Student: The target is a DNA-binding MarR family transcriptional regulator from an unclassified Rhodanobacter: MSLRDVFSDLVRLETDMWNAIDARLRKEAGVPLGTFSVLLIIDAVTDCYVKDIAEKLPMTVGGASQAVDRIMAKGLCSRKAEATDRRVSIVELTALGKKTIAMGGPVFDDELQRWLGNTDSKRITEFGKTLAKLRASAGGRDPG

The starting binder is a nanobody, numbered sequentially along its chain: EVQLVESGGGLVQAGGSLRLSCVASGIRKLSAMLAWYRQPPGNERDWVATILEDVAAYADSVKGRFTVSRDNAKNTLYLQMNSLEPEDTATYYCWDSVREIWGQGTLVTVSS

Where do they meet?

Tutor: Every structure and outcome here is computed, and none is measured. The nanobody's CDR2 lies against the target helix bearing Leu96, Lys99 and Met103. CDR1 and CDR3 meet the target between Arg26 and Val31, while framework Trp47 rests on target Ala73, Lys74 and Gly75.

Student: The first round changes binder threonine 50 to tyrosine and alanine 57 to aspartate. Tighter or looser binding?

Tutor: Far looser, by prediction. Thr50 hydrogen-bonds to the target's Lys74 backbone, and both original residues touch target Leu96. The variant has no reliable pose. Tyrosine may crowd this spot, but the mutations' effects cannot be separated.

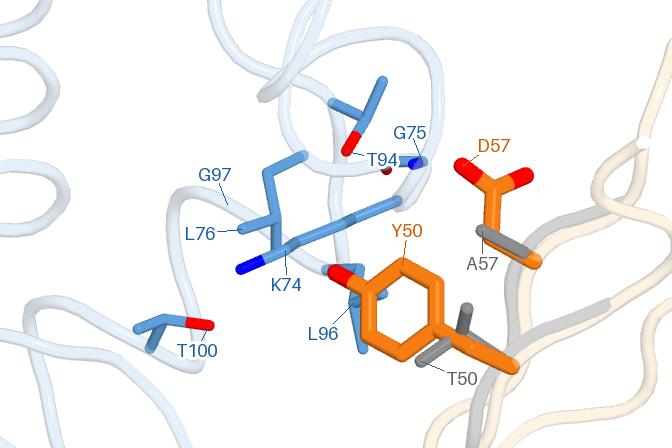
Threonine 50 to tyrosine and alanine 57 to aspartate, overlaid on the earlier pose near target Lys74 and Leu96, with old side chains gray, new ones orange and target residues blue. The close-ups each come from a single predicted structure, whose polar contacts are dashed; the text follows the consensus of the predictions, so the two can differ.

Student: Would serine 97 to glycine with glutamate 100 to glutamine help or hurt?

Tutor: Hurt badly, the predictions say. In CDR3, Ser97 hydrogen-bonds to the target's Gly30 backbone and Glu100 forms a salt bridge with target Arg26. Glycine adds flexibility and glutamine removes the charge; either could explain why no convincing complex emerges.

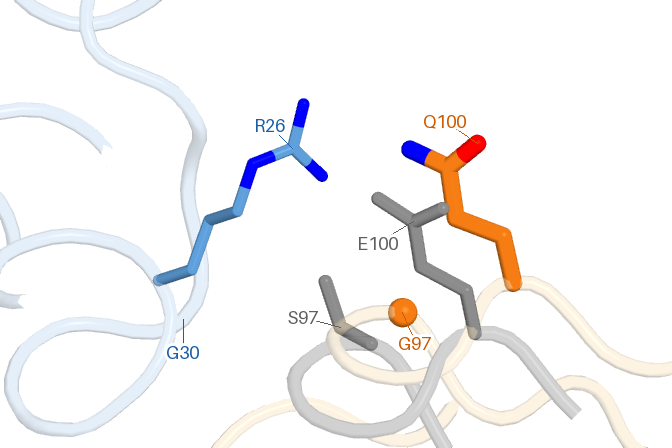
Serine 97 to glycine and glutamate 100 to glutamine, beside target Arg26 and Gly30.

Student: Claim: glutamate 53 to leucine improves on the running best. Agree?

Tutor: Disagree; predicted binding is far worse. Glu53 lies against target Met103, which might seem to suit leucine, yet the pose becomes uncertain. Perhaps the acid matters because target Lys99 is nearby.

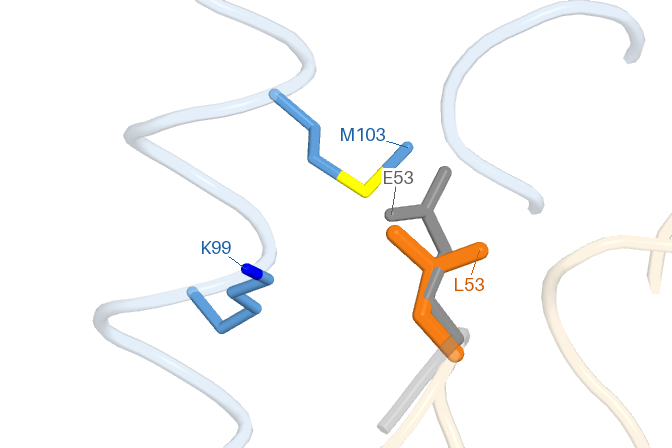
Glutamate 53 to leucine, beside target Lys99 and Met103.

Student: Does leucine 52 to isoleucine with valine 55 to lysine reduce affinity?

Tutor: Yes, predicted affinity falls sharply. Leu52 nestles among target Leu96, Lys99, Thr100 and Met103, and Val55 covers target Ala95, Leu96 and Lys99. No dependable pose remains. Isoleucine's earlier branching may fit poorly, or the new lysine may repel Lys99.

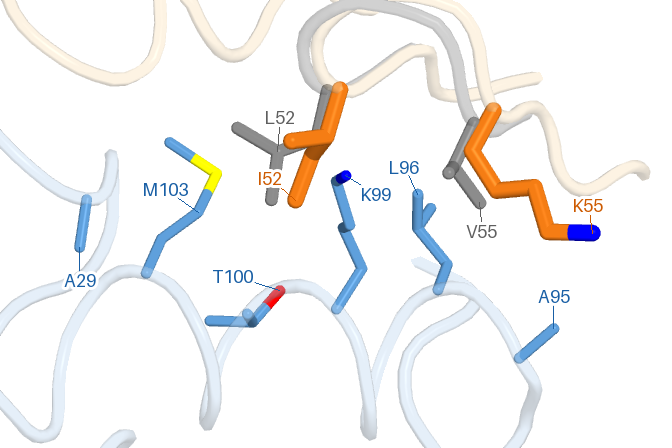
Leucine 52 to isoleucine and valine 55 to lysine, near target Leu96, Lys99 and Met103.

Student: Is alanine 32 to valine a poorer binder?

Tutor: No, it is predicted to bind better and becomes the running best. In CDR1, Ala32 only grazes target Glu28, whereas valine packs against Glu28 and Ala29. Its extra methyl groups probably fill spare room.

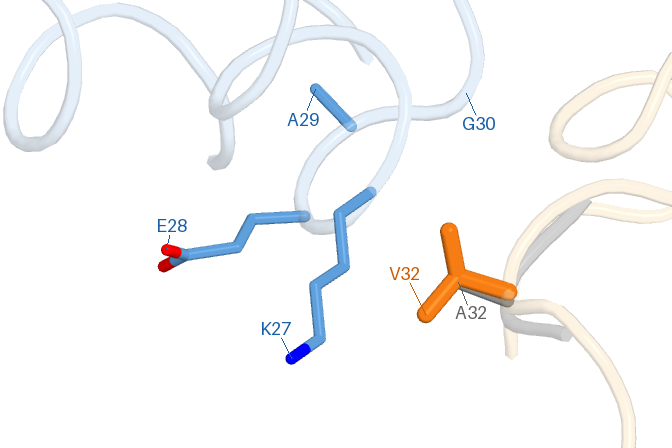
Alanine 32 to valine, beside target Glu28 and Ala29.

Student: What follows from aspartate 54 to tyrosine with valine 55 to glycine?

Tutor: Greatly reduced binding is predicted, with no trustworthy placement. The pair removes Asp54's salt bridge to target Lys99 and Val55's nonpolar cover over the same helix, and either loss could matter.

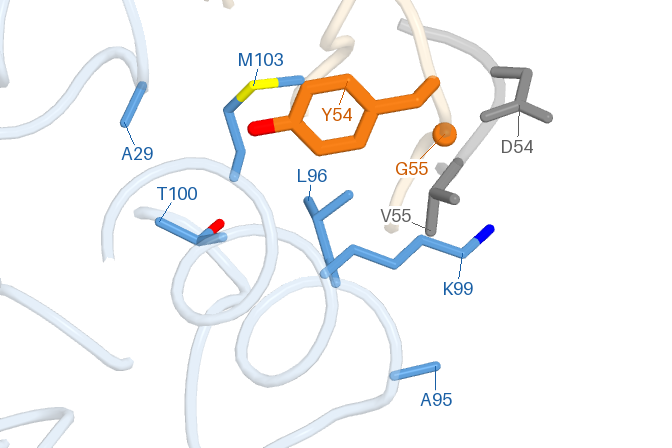
Aspartate 54 to tyrosine and valine 55 to glycine, near target Ala95, Leu96 and Lys99.

Student: Does leucine 52 to arginine with serine 97 to glutamate bind more tightly or loosely?

Tutor: Much more loosely, as modelled, and the pose is unresolved. Arginine would bring positive charge into Leu52's largely nonpolar niche beside target Lys99. Glutamate may be too long to replace serine's bond to target Gly30.

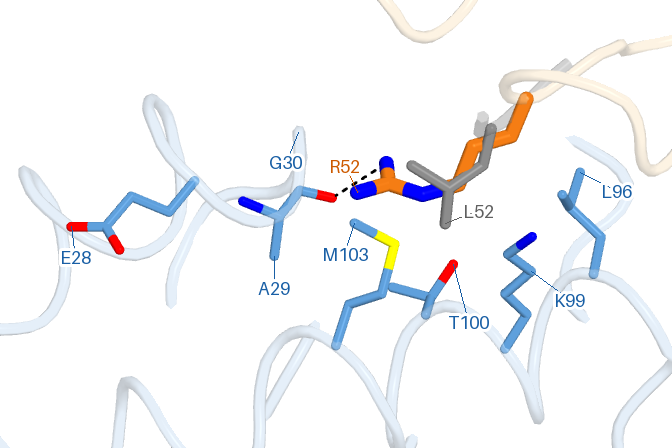
Leucine 52 to arginine, near target Leu96, Lys99, Thr100 and Met103.

Student: Would methionine 33 to isoleucine with valine 98 to methionine help or hurt?

Tutor: It is predicted to hurt severely. Met33 rests on target Gly30 and Val31, and Val98 on target Arg26. The variant finds no clear pose, and since both mutations stay hydrophobic, these contacts leave the cause unexplained.

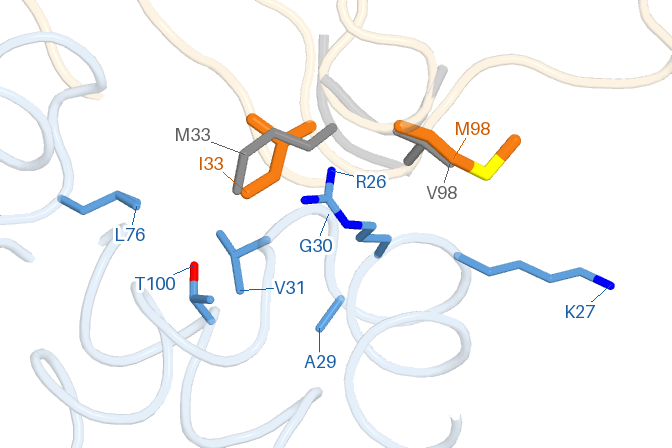
Methionine 33 to isoleucine and valine 98 to methionine, near target Arg26, Gly30 and Val31.

Student: Claim: valine 55 to tyrosine binds better. Agree?

Tutor: Disagree; the prediction is about equal, so valine stays. Tyrosine keeps target Leu96 and Lys99 but loses Ala95. Elsewhere, binder Met33 loses target Val31, Trp47 loses target Ala73, and Thr50 loses its hydrogen bond. The ring seems tolerated, without net benefit.

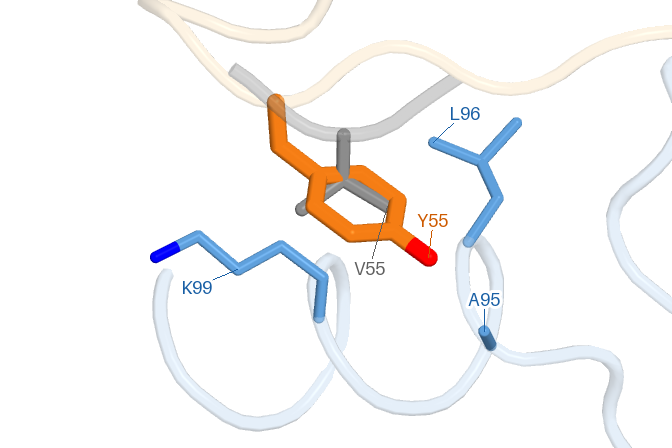
Valine 55 to tyrosine, beside target Ala95, Leu96 and Lys99.

Student: Does valine 32 to proline with glutamate 53 to glycine reduce affinity?

Tutor: Yes, markedly in the prediction. Proline trades valine's packing for glancing contact with target Lys27, Glu28 and Gly30. In the running best, Glu53 touches target Met103 and forms a salt bridge with Lys99; glycine keeps no lasting contact. Both losses may contribute.

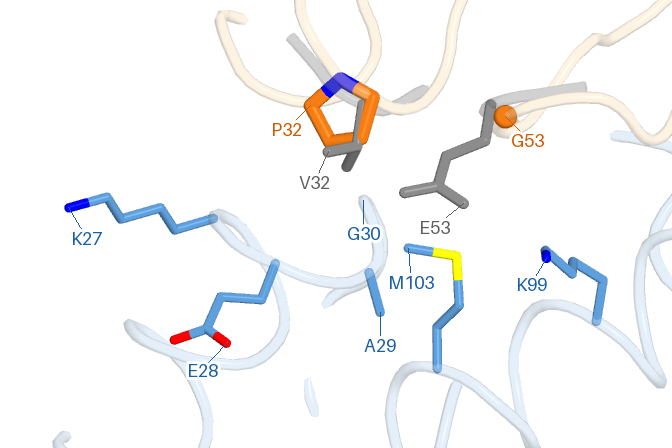
Valine 32 to proline and glutamate 53 to glycine, near target Glu28, Ala29, Lys99 and Met103.

Student: Is leucine 52 to proline a poorer binder?

Tutor: Yes, far poorer by prediction, with no credible pose. Proline probably cannot fill leucine's place between target Leu96 and Met103, and its ring may distort CDR2.

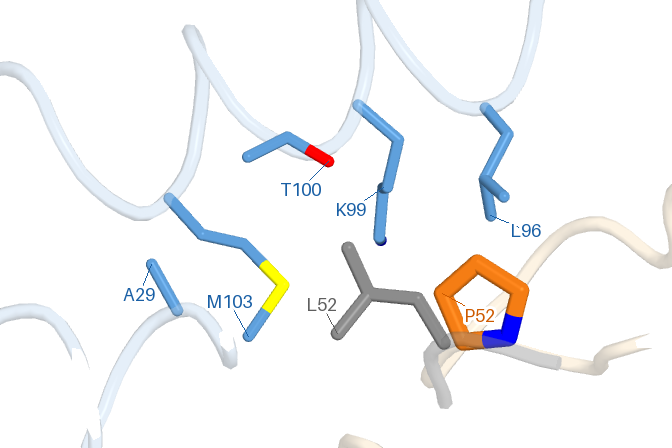
Leucine 52 to proline, overlaid on the earlier pose near target Leu96, Lys99, Thr100 and Met103.

Student: What follows from alanine 57 to glutamate with valine 98 to tryptophan?

Tutor: Enhanced binding is predicted, and both join the running best. Glu57 keeps alanine's contacts with target Gly75 and Leu96, reaches Thr94 and hydrogen-bonds to the Ala95 backbone. Trp98 adds target Lys27 to Arg26, and binder Ser97 now packs against target Gly30. Longer reach may help at either position.

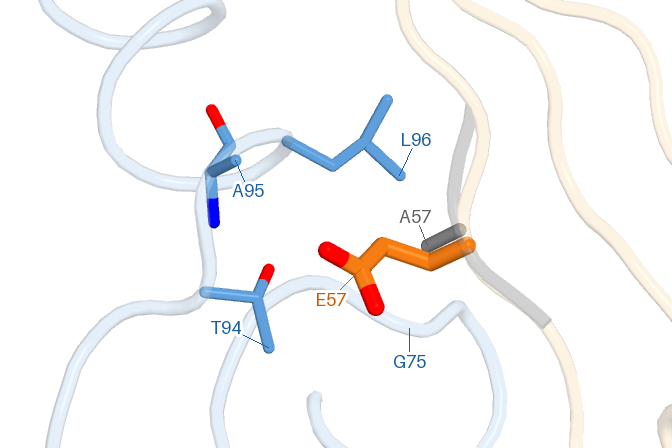
Alanine 57 to glutamate, beside target Gly75, Thr94, Ala95 and Leu96.

Student: Is aspartate 54 to tyrosine, by itself, tighter or looser?

Tutor: Looser in the prediction, so aspartate stays. Its salt bridge with target Lys99 disappears, and tyrosine makes no stable contact instead. That suggests the charge is what counts here.

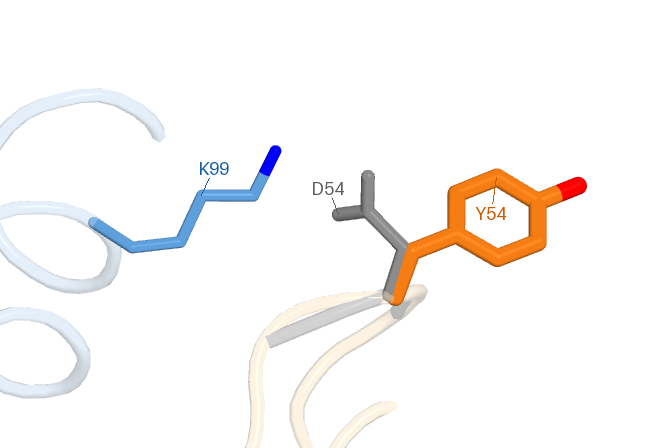
Aspartate 54 to tyrosine, beside target Lys99.

Student: Would valine 32 to glutamine with leucine 52 to valine help or hurt?

Tutor: Hurt greatly, as computed. Residue 32 leaves target Ala29 for Met103, while the shorter Val52 keeps target Leu96 and Met103 but loses Lys99 and Thr100. Binder Met33 gains target Leu76, and Asp54 loses its salt bridge, suggesting a shifted interface.

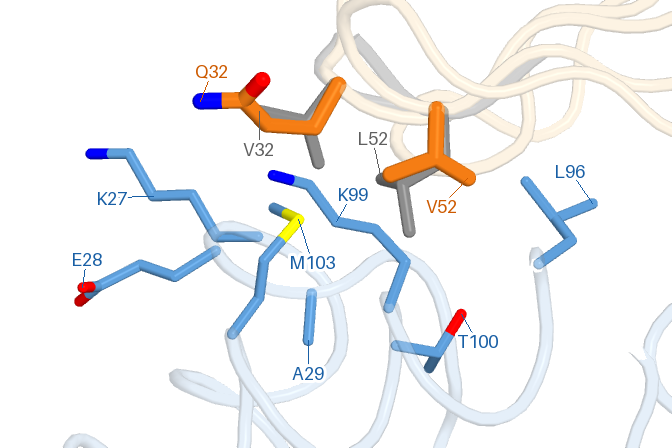
Valine 32 to glutamine and leucine 52 to valine, near target Ala29, Leu96, Lys99 and Met103.

Student: Claim: leucine 52 to phenylalanine with serine 97 to tryptophan beats the running best. Agree?

Tutor: Disagree; predicted binding is much worse, with no settled pose. Leu52 fits against the target helix and Ser97 against target Gly30, so either aromatic ring could be too bulky.

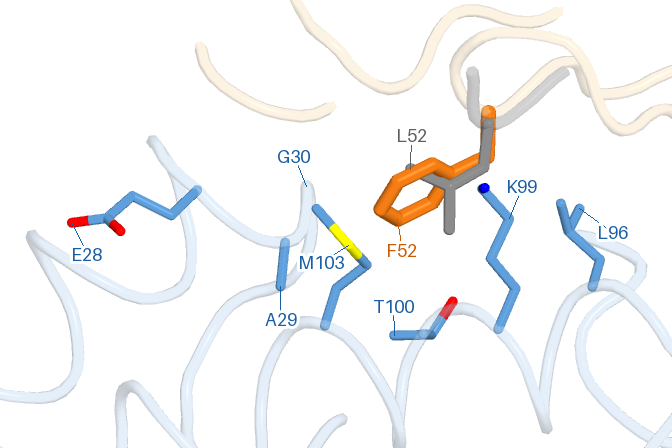
Leucine 52 to phenylalanine, near target Leu96, Lys99, Thr100 and Met103.

Student: Does arginine 28 to alanine with tryptophan 98 to glutamate reduce affinity?

Tutor: No, predicted affinity rises, and both are kept. Binder residue 28 makes no persistent contact before or after. Glu98 packs against target Arg26 and Lys27 as tryptophan does, and binder Trp95 gains contact with target Lys74. A more negative binder may suit these basic residues, although Glu98 shows no salt bridge and neither mutation is tested alone.

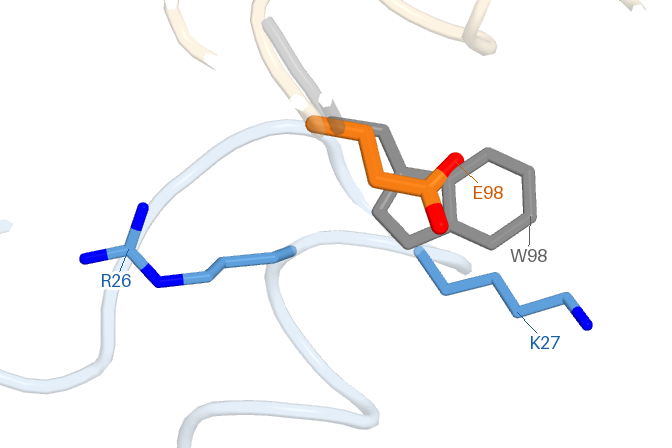
Tryptophan 98 to glutamate, beside target Arg26 and Lys27.

Student: Which design is best overall?

Tutor: The one carrying Ala28, Val32, Glu57 and Glu98, with a confidently modelled interface and far better predicted binding than the start: EVQLVESGGGLVQAGGSLRLSCVASGIAKLSVMLAWYRQPPGNERDWVATILEDVAEYADSVKGRFTVSRDNAKNTLYLQMNSLEPEDTATYYCWDSEREIWGQGTLVTVSS

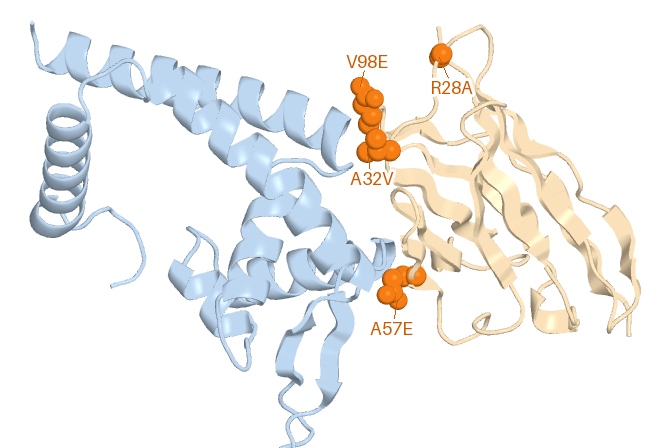
The final complex, target pale blue and binder pale orange, with side chains that differ from the start as orange spheres.

Student: What does this target want from a binder?

Tutor: The predictions favor nonpolar packing flanked by acids. On the binder, that means Leu52 against the target helix, Glu53 and Asp54 paired with target Lys99, and Glu100 paired with target Arg26. Val32 and Met33 cover target Ala29 to Val31, Trp47 and Trp95 rest on target Lys74, and position 55 accepts valine or tyrosine.

Polar side chains at binder Tyr37, Thr50, Glu57 and Ser97 accompany hydrogen bonds to the target backbone at Ala73, Lys74, Ala95 and Gly30, respectively. Glutamate at 57 and 98 is favored, though only as part of paired mutations.

The predictions argue against removing the acids near target Lys99 or replacing binder Leu52. Every variant changing Leu52 or Ser97 fares far worse, although among those only leucine 52 to proline is tested alone.